# Swapping side chains on a minibinder for a bacterial SRPBCC domain-containing protein

The target was a bacterial SRPBCC domain-containing protein: MPPTRRDPATPVGRTRDTGFQIGVRRTLDLPAEDAWKLLTSPEGAETWLGRGDGIDLAPGTAYRLADGSHGEVRVFVPGSHLRATRQPGDWPRPSTVQVRVLPKGERSVVAFHEEHLPGAPEREERREHYSAALDALERLAGEW

The starting design was a 71-residue minibinder: MKKFTEEQEERKEIIQAFMQRFMDEKKMTEEEFKEYFKKSTSKEEIEKVKELLEEEKYDEALDFFEKFLNQ

A model of the two together, with the target as the first chain:
Amino acid sequence: MPPTRRDPATPVGRTRDTGFQIGVRRTLDLPAEDAWKLLTSPEGAETWLGRGDGIDLAPGTAYRLADGSHGEVRVFVPGSHLRATRQPGDWPRPSTVQVRVLPKGERSVVAFHEEHLPGAPEREERREHYSAALDALERLAGEW
Amino acid sequence: MKKFTEEQEERKEIIQAFMQRFMDEKKMTEEEFKEYFKKSTSKEEIEKVKELLEEEKYDEALDFFEKFLNQ
């Protein structure tokens, strides 16, 4: 039986396989403008990004979470979407997270995407993470 | 809801995330992207991508968009 192949080369070529990405989305009972305000508020950001002290989501801003994860905000388009890198402290490379809000009548769709995850286990963990974030966001939306 | 619907929604989000990144990098509006896509993609290629998505060949569909978006 051949040995399990390991790729010591750059992982960039592996991203074309797209096996280590995740997309999770849900309709929330908030207009898009309010969903964006919630997502980017300190309380909202804690659900999908994580706990941190004074997290600023302005473009070009670095952030650091309580669990040691860090990253940079690359794109921030108010009312629409943001993109940021995310690197847990023991990872050799960051993933990239994108958050989008889409109008849906008087409600909105909140959509999370993450790519460059190191493997299938991490992909499934992130699926659960964003699902839980959306559950929390729904509860917060009900208090709006 | 049905399992395949959830997988289709995930694939939609992955594709839309790639499109959003492309528009940001090229500084295009959504209308400009649609015109660019139509000019850059044959009707046959568009139908091929739809077929790939319907057949759940998501890696191939994403390879198409990645190649297209890197032009």

All structures and all effects on binding described here were computed, not measured.

## A17W/Q20H

The A17W/Q20H mutant was predicted to bind far more weakly than the starting design, the initial baseline. On the binder's first helix, Ala17 had rested against target His113, while Gln20 had hydrogen-bonded to target His81 and touched Gln98 and Arg100. The mutant could not be placed reliably on the target. Tryptophan may have been too large for alanine's space, though Q20H could also have been responsible.

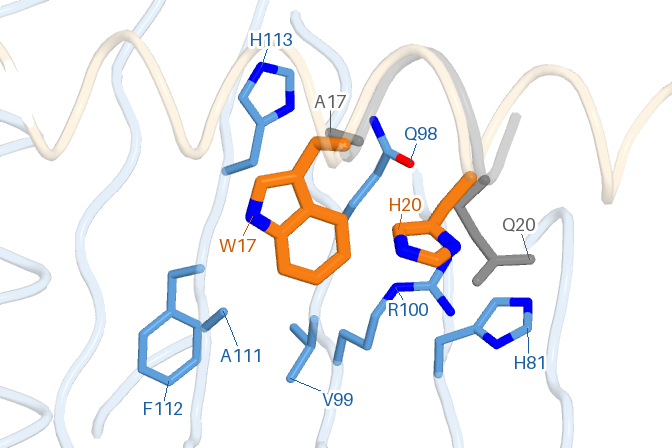
A17W/Q20H near target His81, Gln98, Arg100 and His113, with old side chains gray, new ones orange and target residues blue. Each close-up shows one of several predicted models, with close polar atoms joined by dashes; the description keeps to bonds found in a majority of the models.

## K12Q/D24H

For K12Q/D24H, the predicted effect was strongly negative. Binder Lys12 had only grazed target Arg25, but Asp24, farther along the first helix, had made a hydrogen bond to target His81 and a salt bridge to Arg83. No dependable bound structure emerged. Losing aspartate's negative charge seemed the likelier cause, although the swaps were not separated.

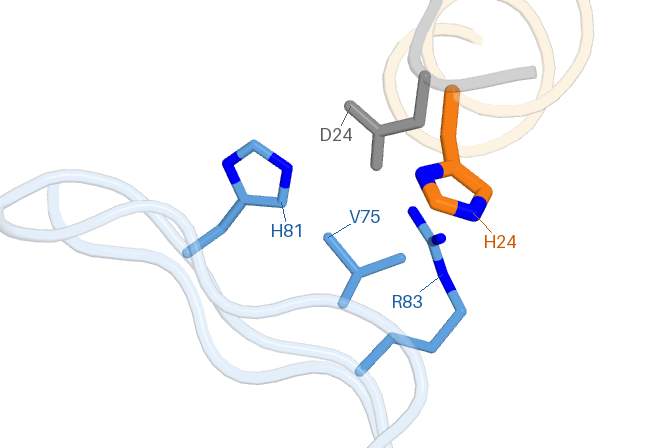
D24H laid onto the baseline pose, beside target Val75, His81 and Arg83.

## Q16A/Q20H

Q16A/Q20H was expected to reduce affinity sharply. Binder Gln16 had hydrogen-bonded to target Arg25 and Arg100, which alanine's methyl group cannot do, and the mutant's placement was uncertain. Q20H, which replaced a flexible amide with a ring beside target His81, had now appeared in two poor mutants, but neither tested it alone.

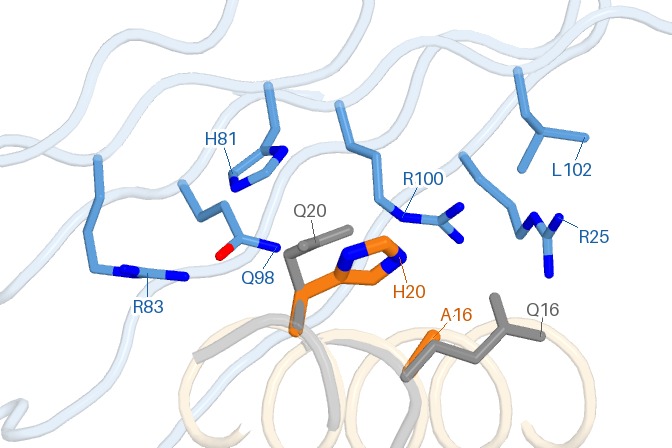
Q16A/Q20H with target Arg25, His81, Gln98 and Arg100.

## E10Y/E13I

Predicted binding was greatly reduced by E10Y/E13I. Binder Glu10 had paired with target Arg127 and hydrogen-bonded to the backbone of Gly23, while binder Glu13 had formed salt bridges with target Arg25 and Arg100. The mutant yielded no convincing complex. Bulky, uncharged replacements plausibly matched this arginine-rich surface poorly, though the share of each swap was unknown.

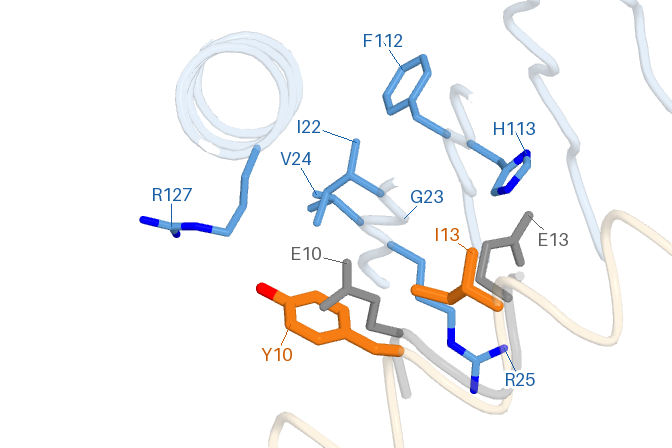
E10Y/E13I with target Gly23, Arg25, His113 and Arg127.

## K39E

K39E was predicted to be harmless, leaving binding about the same. Position 39, on the binder's second helix, made no lasting target contact as either lysine or glutamate. Elsewhere, binder Glu66 gained a salt bridge to target Arg14, without evident benefit. The starting design remained the baseline.

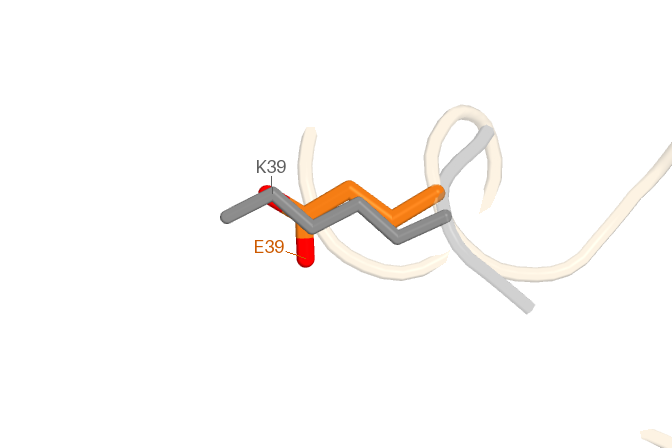
K39E with the old binder laid onto the new pose and no target residue near enough to draw.

## I14F/E54K

The I14F/E54K mutant was predicted to bind much more weakly. Binder Ile14 had nestled against target Gln21 and His113, whereas Glu54, on the binder's third helix, had no stable contact. With no trustworthy pose for the mutant, one could only suspect that the rigid phenyl ring crowded isoleucine's site. The charge reversal might also have contributed.

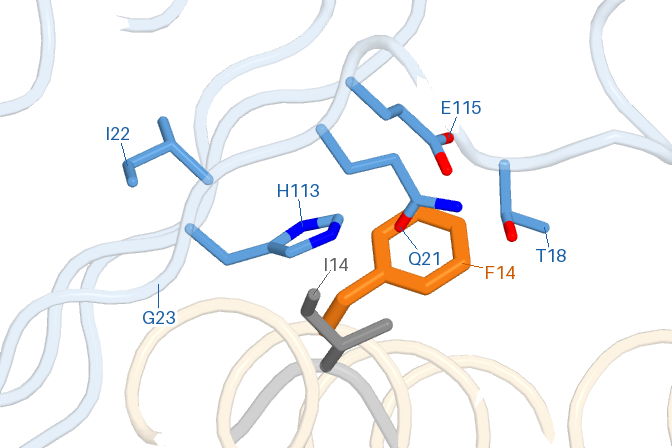
I14F laid onto the baseline pose, among target Gln21, Ile22 and His113.

## K12L/E47K

K12L/E47K was predicted to bind far more tightly and became the new baseline. Binder Leu12 only brushed target Arg25, as lysine had, and position 47 on the third helix stayed out of steady contact. Elsewhere, the backbone of binder Ala17 gained a hydrogen bond to target Gln98, and binder Phe18 lost its contact with target Gln21.

Removing a positive charge near Arg25 may have eased repulsion, and leucine generally favors helices. Still, the contacts did not fully explain so large a gain, and neither swap could take sole credit.

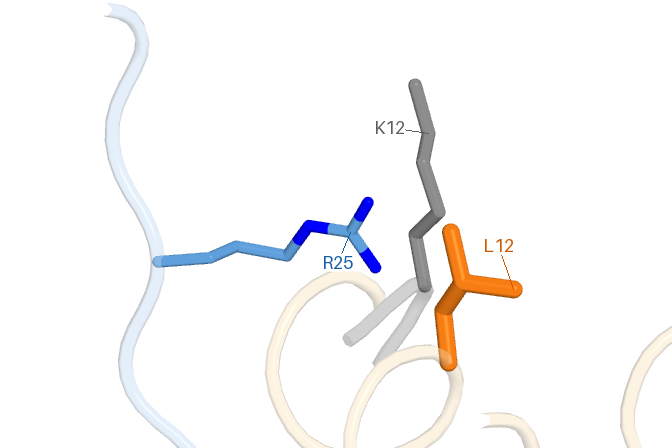
K12L beside target Arg25.

## E10N/Q16N

On the new baseline, E10N/Q16N had a strongly negative predicted effect. Binder Glu10 had lain against target Ile22 and Gly23 while pairing with Arg127, and binder Gln16 had reached target Arg25 and Arg100. The mutant's bound arrangement was unresolved. Asparagine is shorter than either original residue and lacks glutamate's charge, so it may have fallen short of these partners.

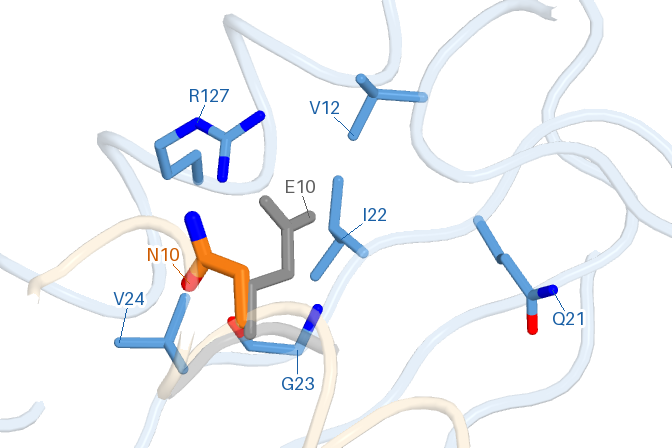
E10N laid onto the baseline pose, near target Ile22, Gly23 and Arg127.

## Q16D/Q71D

Q16D/Q71D was expected to reduce affinity. Binder Asp16 formed salt bridges with target Arg25 and Arg100 in place of glutamine's hydrogen bonds, but binder Glu10 lost its hydrogen bond to the target's Gly23 backbone. Position 71, the binder's last residue, had no persistent contact before or after. The charge looked suitable at 16, but aspartate's short reach may have compromised the fit elsewhere.

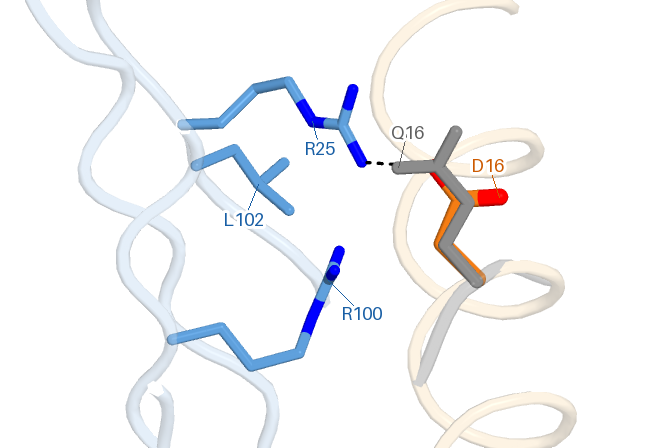
Q16D with target Arg25, Arg100 and Leu102.

## Q16Y/L69W

The Q16Y/L69W pair was predicted to be very harmful. Binder Tyr16 leaned on target Arg25 without keeping glutamine's hydrogen bonds to it and Arg100. The binder shifted, and its Glu10 again lost the bond to target Gly23. Position 69, on the binder's fourth helix, made no consistent contact in either form, which suggested that trading polar bonds for a ring at 16 was the larger problem.

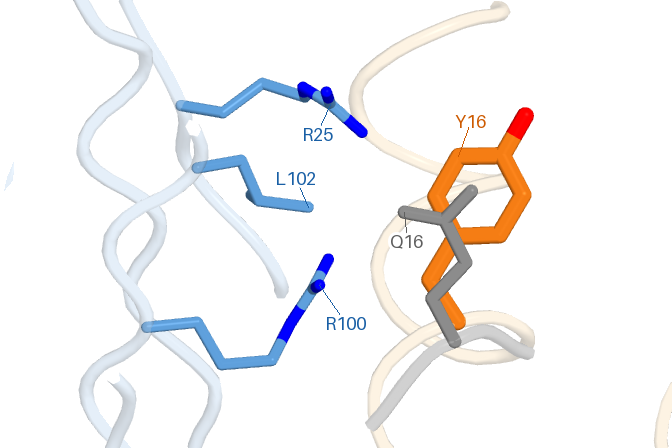
Q16Y beside target Arg25, Arg100 and Leu102.

## E9A/E10Q

Predicted binding was reduced with E9A/E10Q. Binder Glu9 had formed a salt bridge with target Arg25, which alanine scarcely reached. In a shifted pose, binder Gln10 still touched target Ile22 but lacked glutamate's links to Gly23 and Arg127. Glutamine is nearly the same size as glutamate, so lost charge at one or both positions was a reasonable explanation.

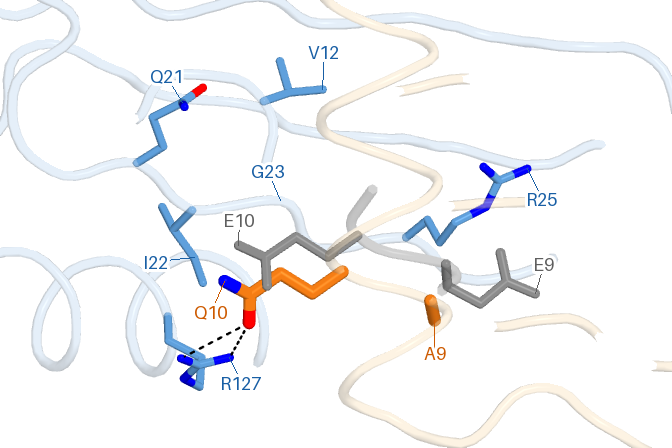
E9A/E10Q with target Ile22, Gly23, Arg25 and Arg127.

## L12R

With L12R alone, the design was predicted to bind far more weakly. Where leucine had made glancing contact, binder Arg12 put a positive charge close to target Arg25. The pose moved, and although binder Glu9 settled against that arginine, binder Ala17 lost its backbone hydrogen bond to target Gln98. Repulsion was the likely cause, consistent with the earlier gain when Lys12 was replaced.

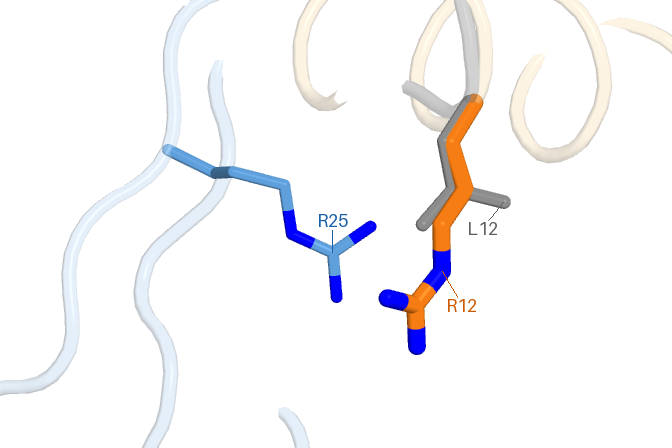
L12R next to target Arg25.

## I14Q/D24M

I14Q/D24M was expected to reduce affinity greatly. The binder adopted a different pose altogether. Its Gln14 hydrogen-bonded to the backbone of target Gly19 instead of resting on Gln21 and His113. Its Met24 left target His81 and Arg83 for a patch including Gln98, Arg100 and His113. Making a hydrophobic position polar and a charged one hydrophobic probably undermined the original alignment, and the new contacts did not compensate.

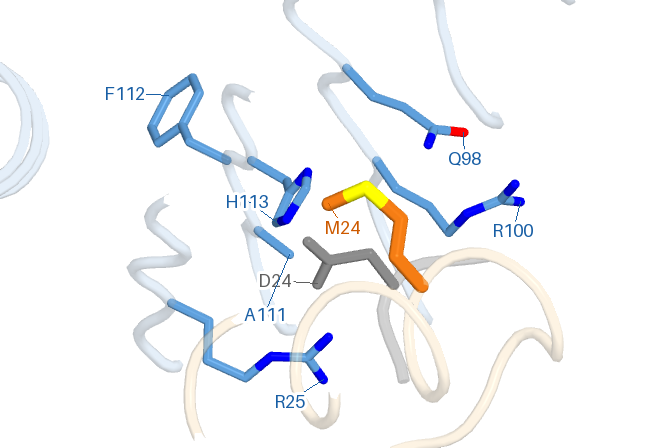
D24M with the old binder laid onto the new pose, near target Gln98, Arg100 and His113.

## I14V/E60Q

Predicted binding was essentially unchanged by I14V/E60Q, and the swaps were not kept. Binder Val14 retained contact with target Gln21 but not His113, and in the shifted pose binder Glu10 lost its hydrogen bond to target Gly23. Position 60, on the binder's fourth helix, had no regular partner either way. Valine, branched and hydrophobic like isoleucine, appeared tolerable, and losing the Gly23 bond evidently did not always bring a net penalty.

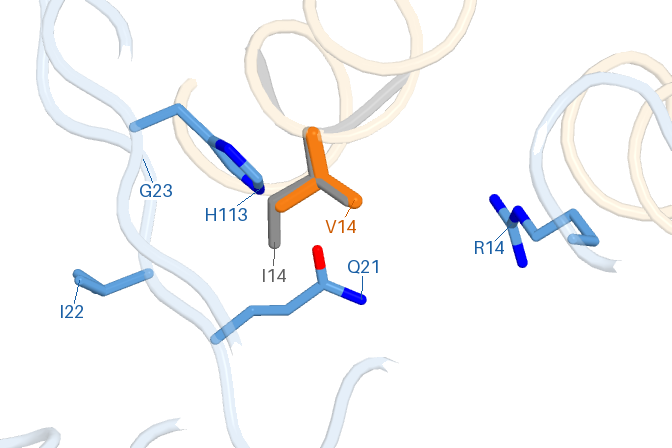
I14V with the old binder laid onto the new pose, near target Gln21, Gly23 and His113.

## F18Q/D24E

The predicted effect of F18Q/D24E was strongly negative. Binder Phe18 had only skimmed target Arg16, and glutamine there gained a hydrogen bond to target Gln21. Binder Glu24 kept the salt bridge to target Arg83 but gave up His81 and touched Val75 instead. This hinted that length mattered as well as charge at 24, although a polar residue at 18 may have carried its own cost.

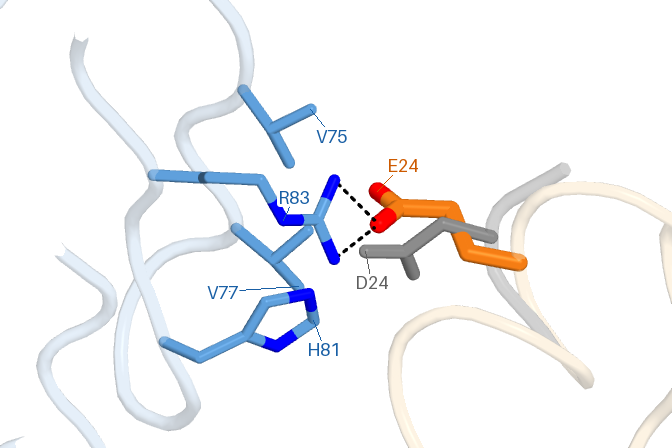
D24E among target Val75, Val77, His81 and Arg83.

## D24N

The single swap D24N was predicted to be very harmful. Asparagine has almost the shape of aspartate but cannot form its salt bridge with target Arg83, and it might also alter the hydrogen bond to target His81. No reliable complex was obtained. With nothing else changed, this was the clearest sign that binder position 24 depended on its carboxylate.

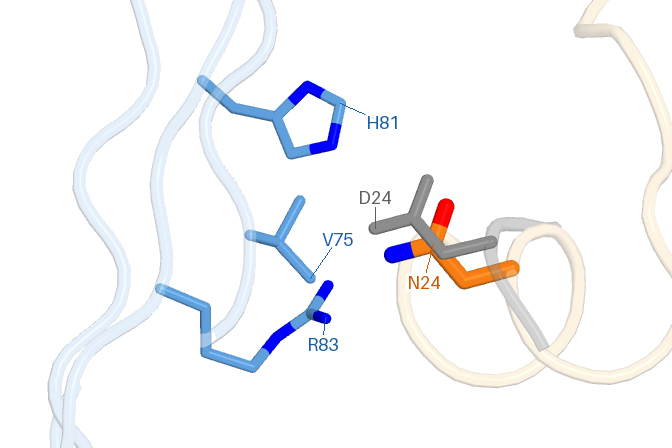
D24N laid onto the baseline pose, beside target Val75, His81 and Arg83.

## E13T/Q16E

E13T/Q16E was expected to enhance affinity, and both swaps joined the baseline. Binder Thr13 stayed against target Gly23 but gave up glutamate's contact with Ala111 and its salt bridges to Arg25 and Arg100. Binder Glu16, about a helical turn away, took over those bridges. The pose shifted, and binder Phe18 gained contact with target His113.

In effect, the negative charge moved along the helix. Glutamate's longer reach may explain the contrast with Q16D, but that mutant also retained Glu13, so neighboring acids could have been its problem.

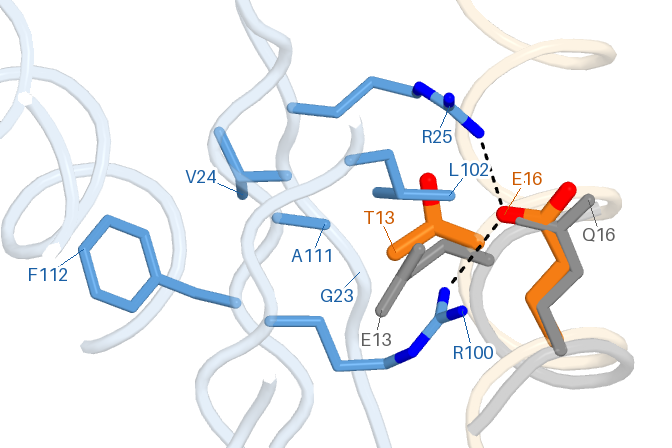
E13T/Q16E with target Gly23, Arg25, Arg100 and Ala111.

## F18L

Predicted binding was improved by F18L, which was carried forward. Binder Phe18 had touched target Thr18 and His113, and leucine kept only the contact with Thr18. As the pose adjusted, binder Leu12 settled onto target Arg25, while binder Arg21 hydrogen-bonded to the backbone of target Arg16 and pressed against Glu115. Binder Gln20 lost contact with target Arg100. The smaller hydrophobic side chain may have helped by letting its neighbors sit better.

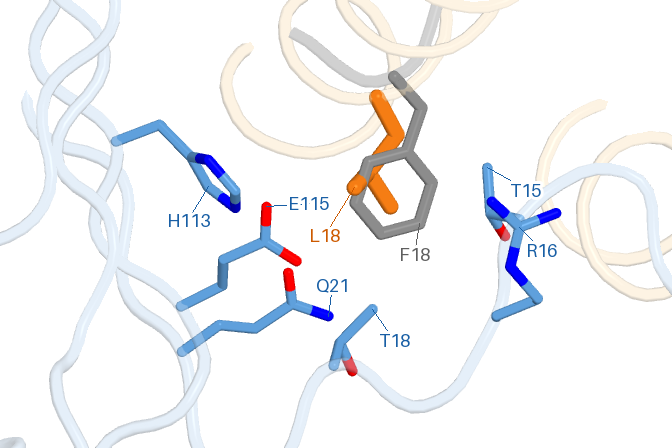
F18L among target Arg16, Thr18, His113 and Glu115.

## What this target wants from a binder

The best design carried K12L/E13T/Q16E/F18L/E47K and was predicted to bind far more tightly than the start, with a confidently modelled interface.

Its sequence was: MKKFTEEQEERLTIIEALMQRFMDEKKMTEEEFKEYFKKSTSKEEIKKVKELLEEEKYDEALDFFEKFLNQ

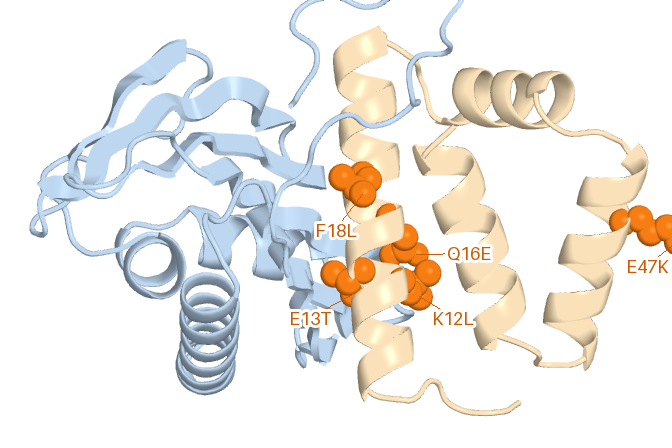
The final complex, with the target pale blue, the binder pale orange and side chains that differ from the start as orange spheres.

The predictions favored an interface carried by the binder's first helix, with acids placed to meet the target's arginines: Glu10 for Arg127, Glu16 for Arg25 and Arg100, and Asp24 for Arg83 and nearby His81. Glu16 was favored together with a small, neutral Thr13. Aspartate was the preferred residue at 24, where every mutant with a replacement had much weaker predicted binding.

Between the acids, the predictions favored modest hydrophobic side chains on the binder: leucine at 12 and 18, isoleucine or valine at 14, and probably alanine at 17. Binder Gln20 and Arg21 supplied polar links to target His81 and Glu115, respectively. In the final model, binder Phe22, Glu25, Tyr36, Phe68, Leu69 and Gln71 also met the target's Arg14 to Arg16 loop, though no swap isolated their value.

The clearest things to avoid, by these predictions, were a positive charge at binder position 12 and loss of the charge at 24. Paired swaps also cautioned, less conclusively, against neutralizing Glu10, making 14 or 18 polar, shortening 16, or placing aromatic rings at 14, 16, 17 or 20.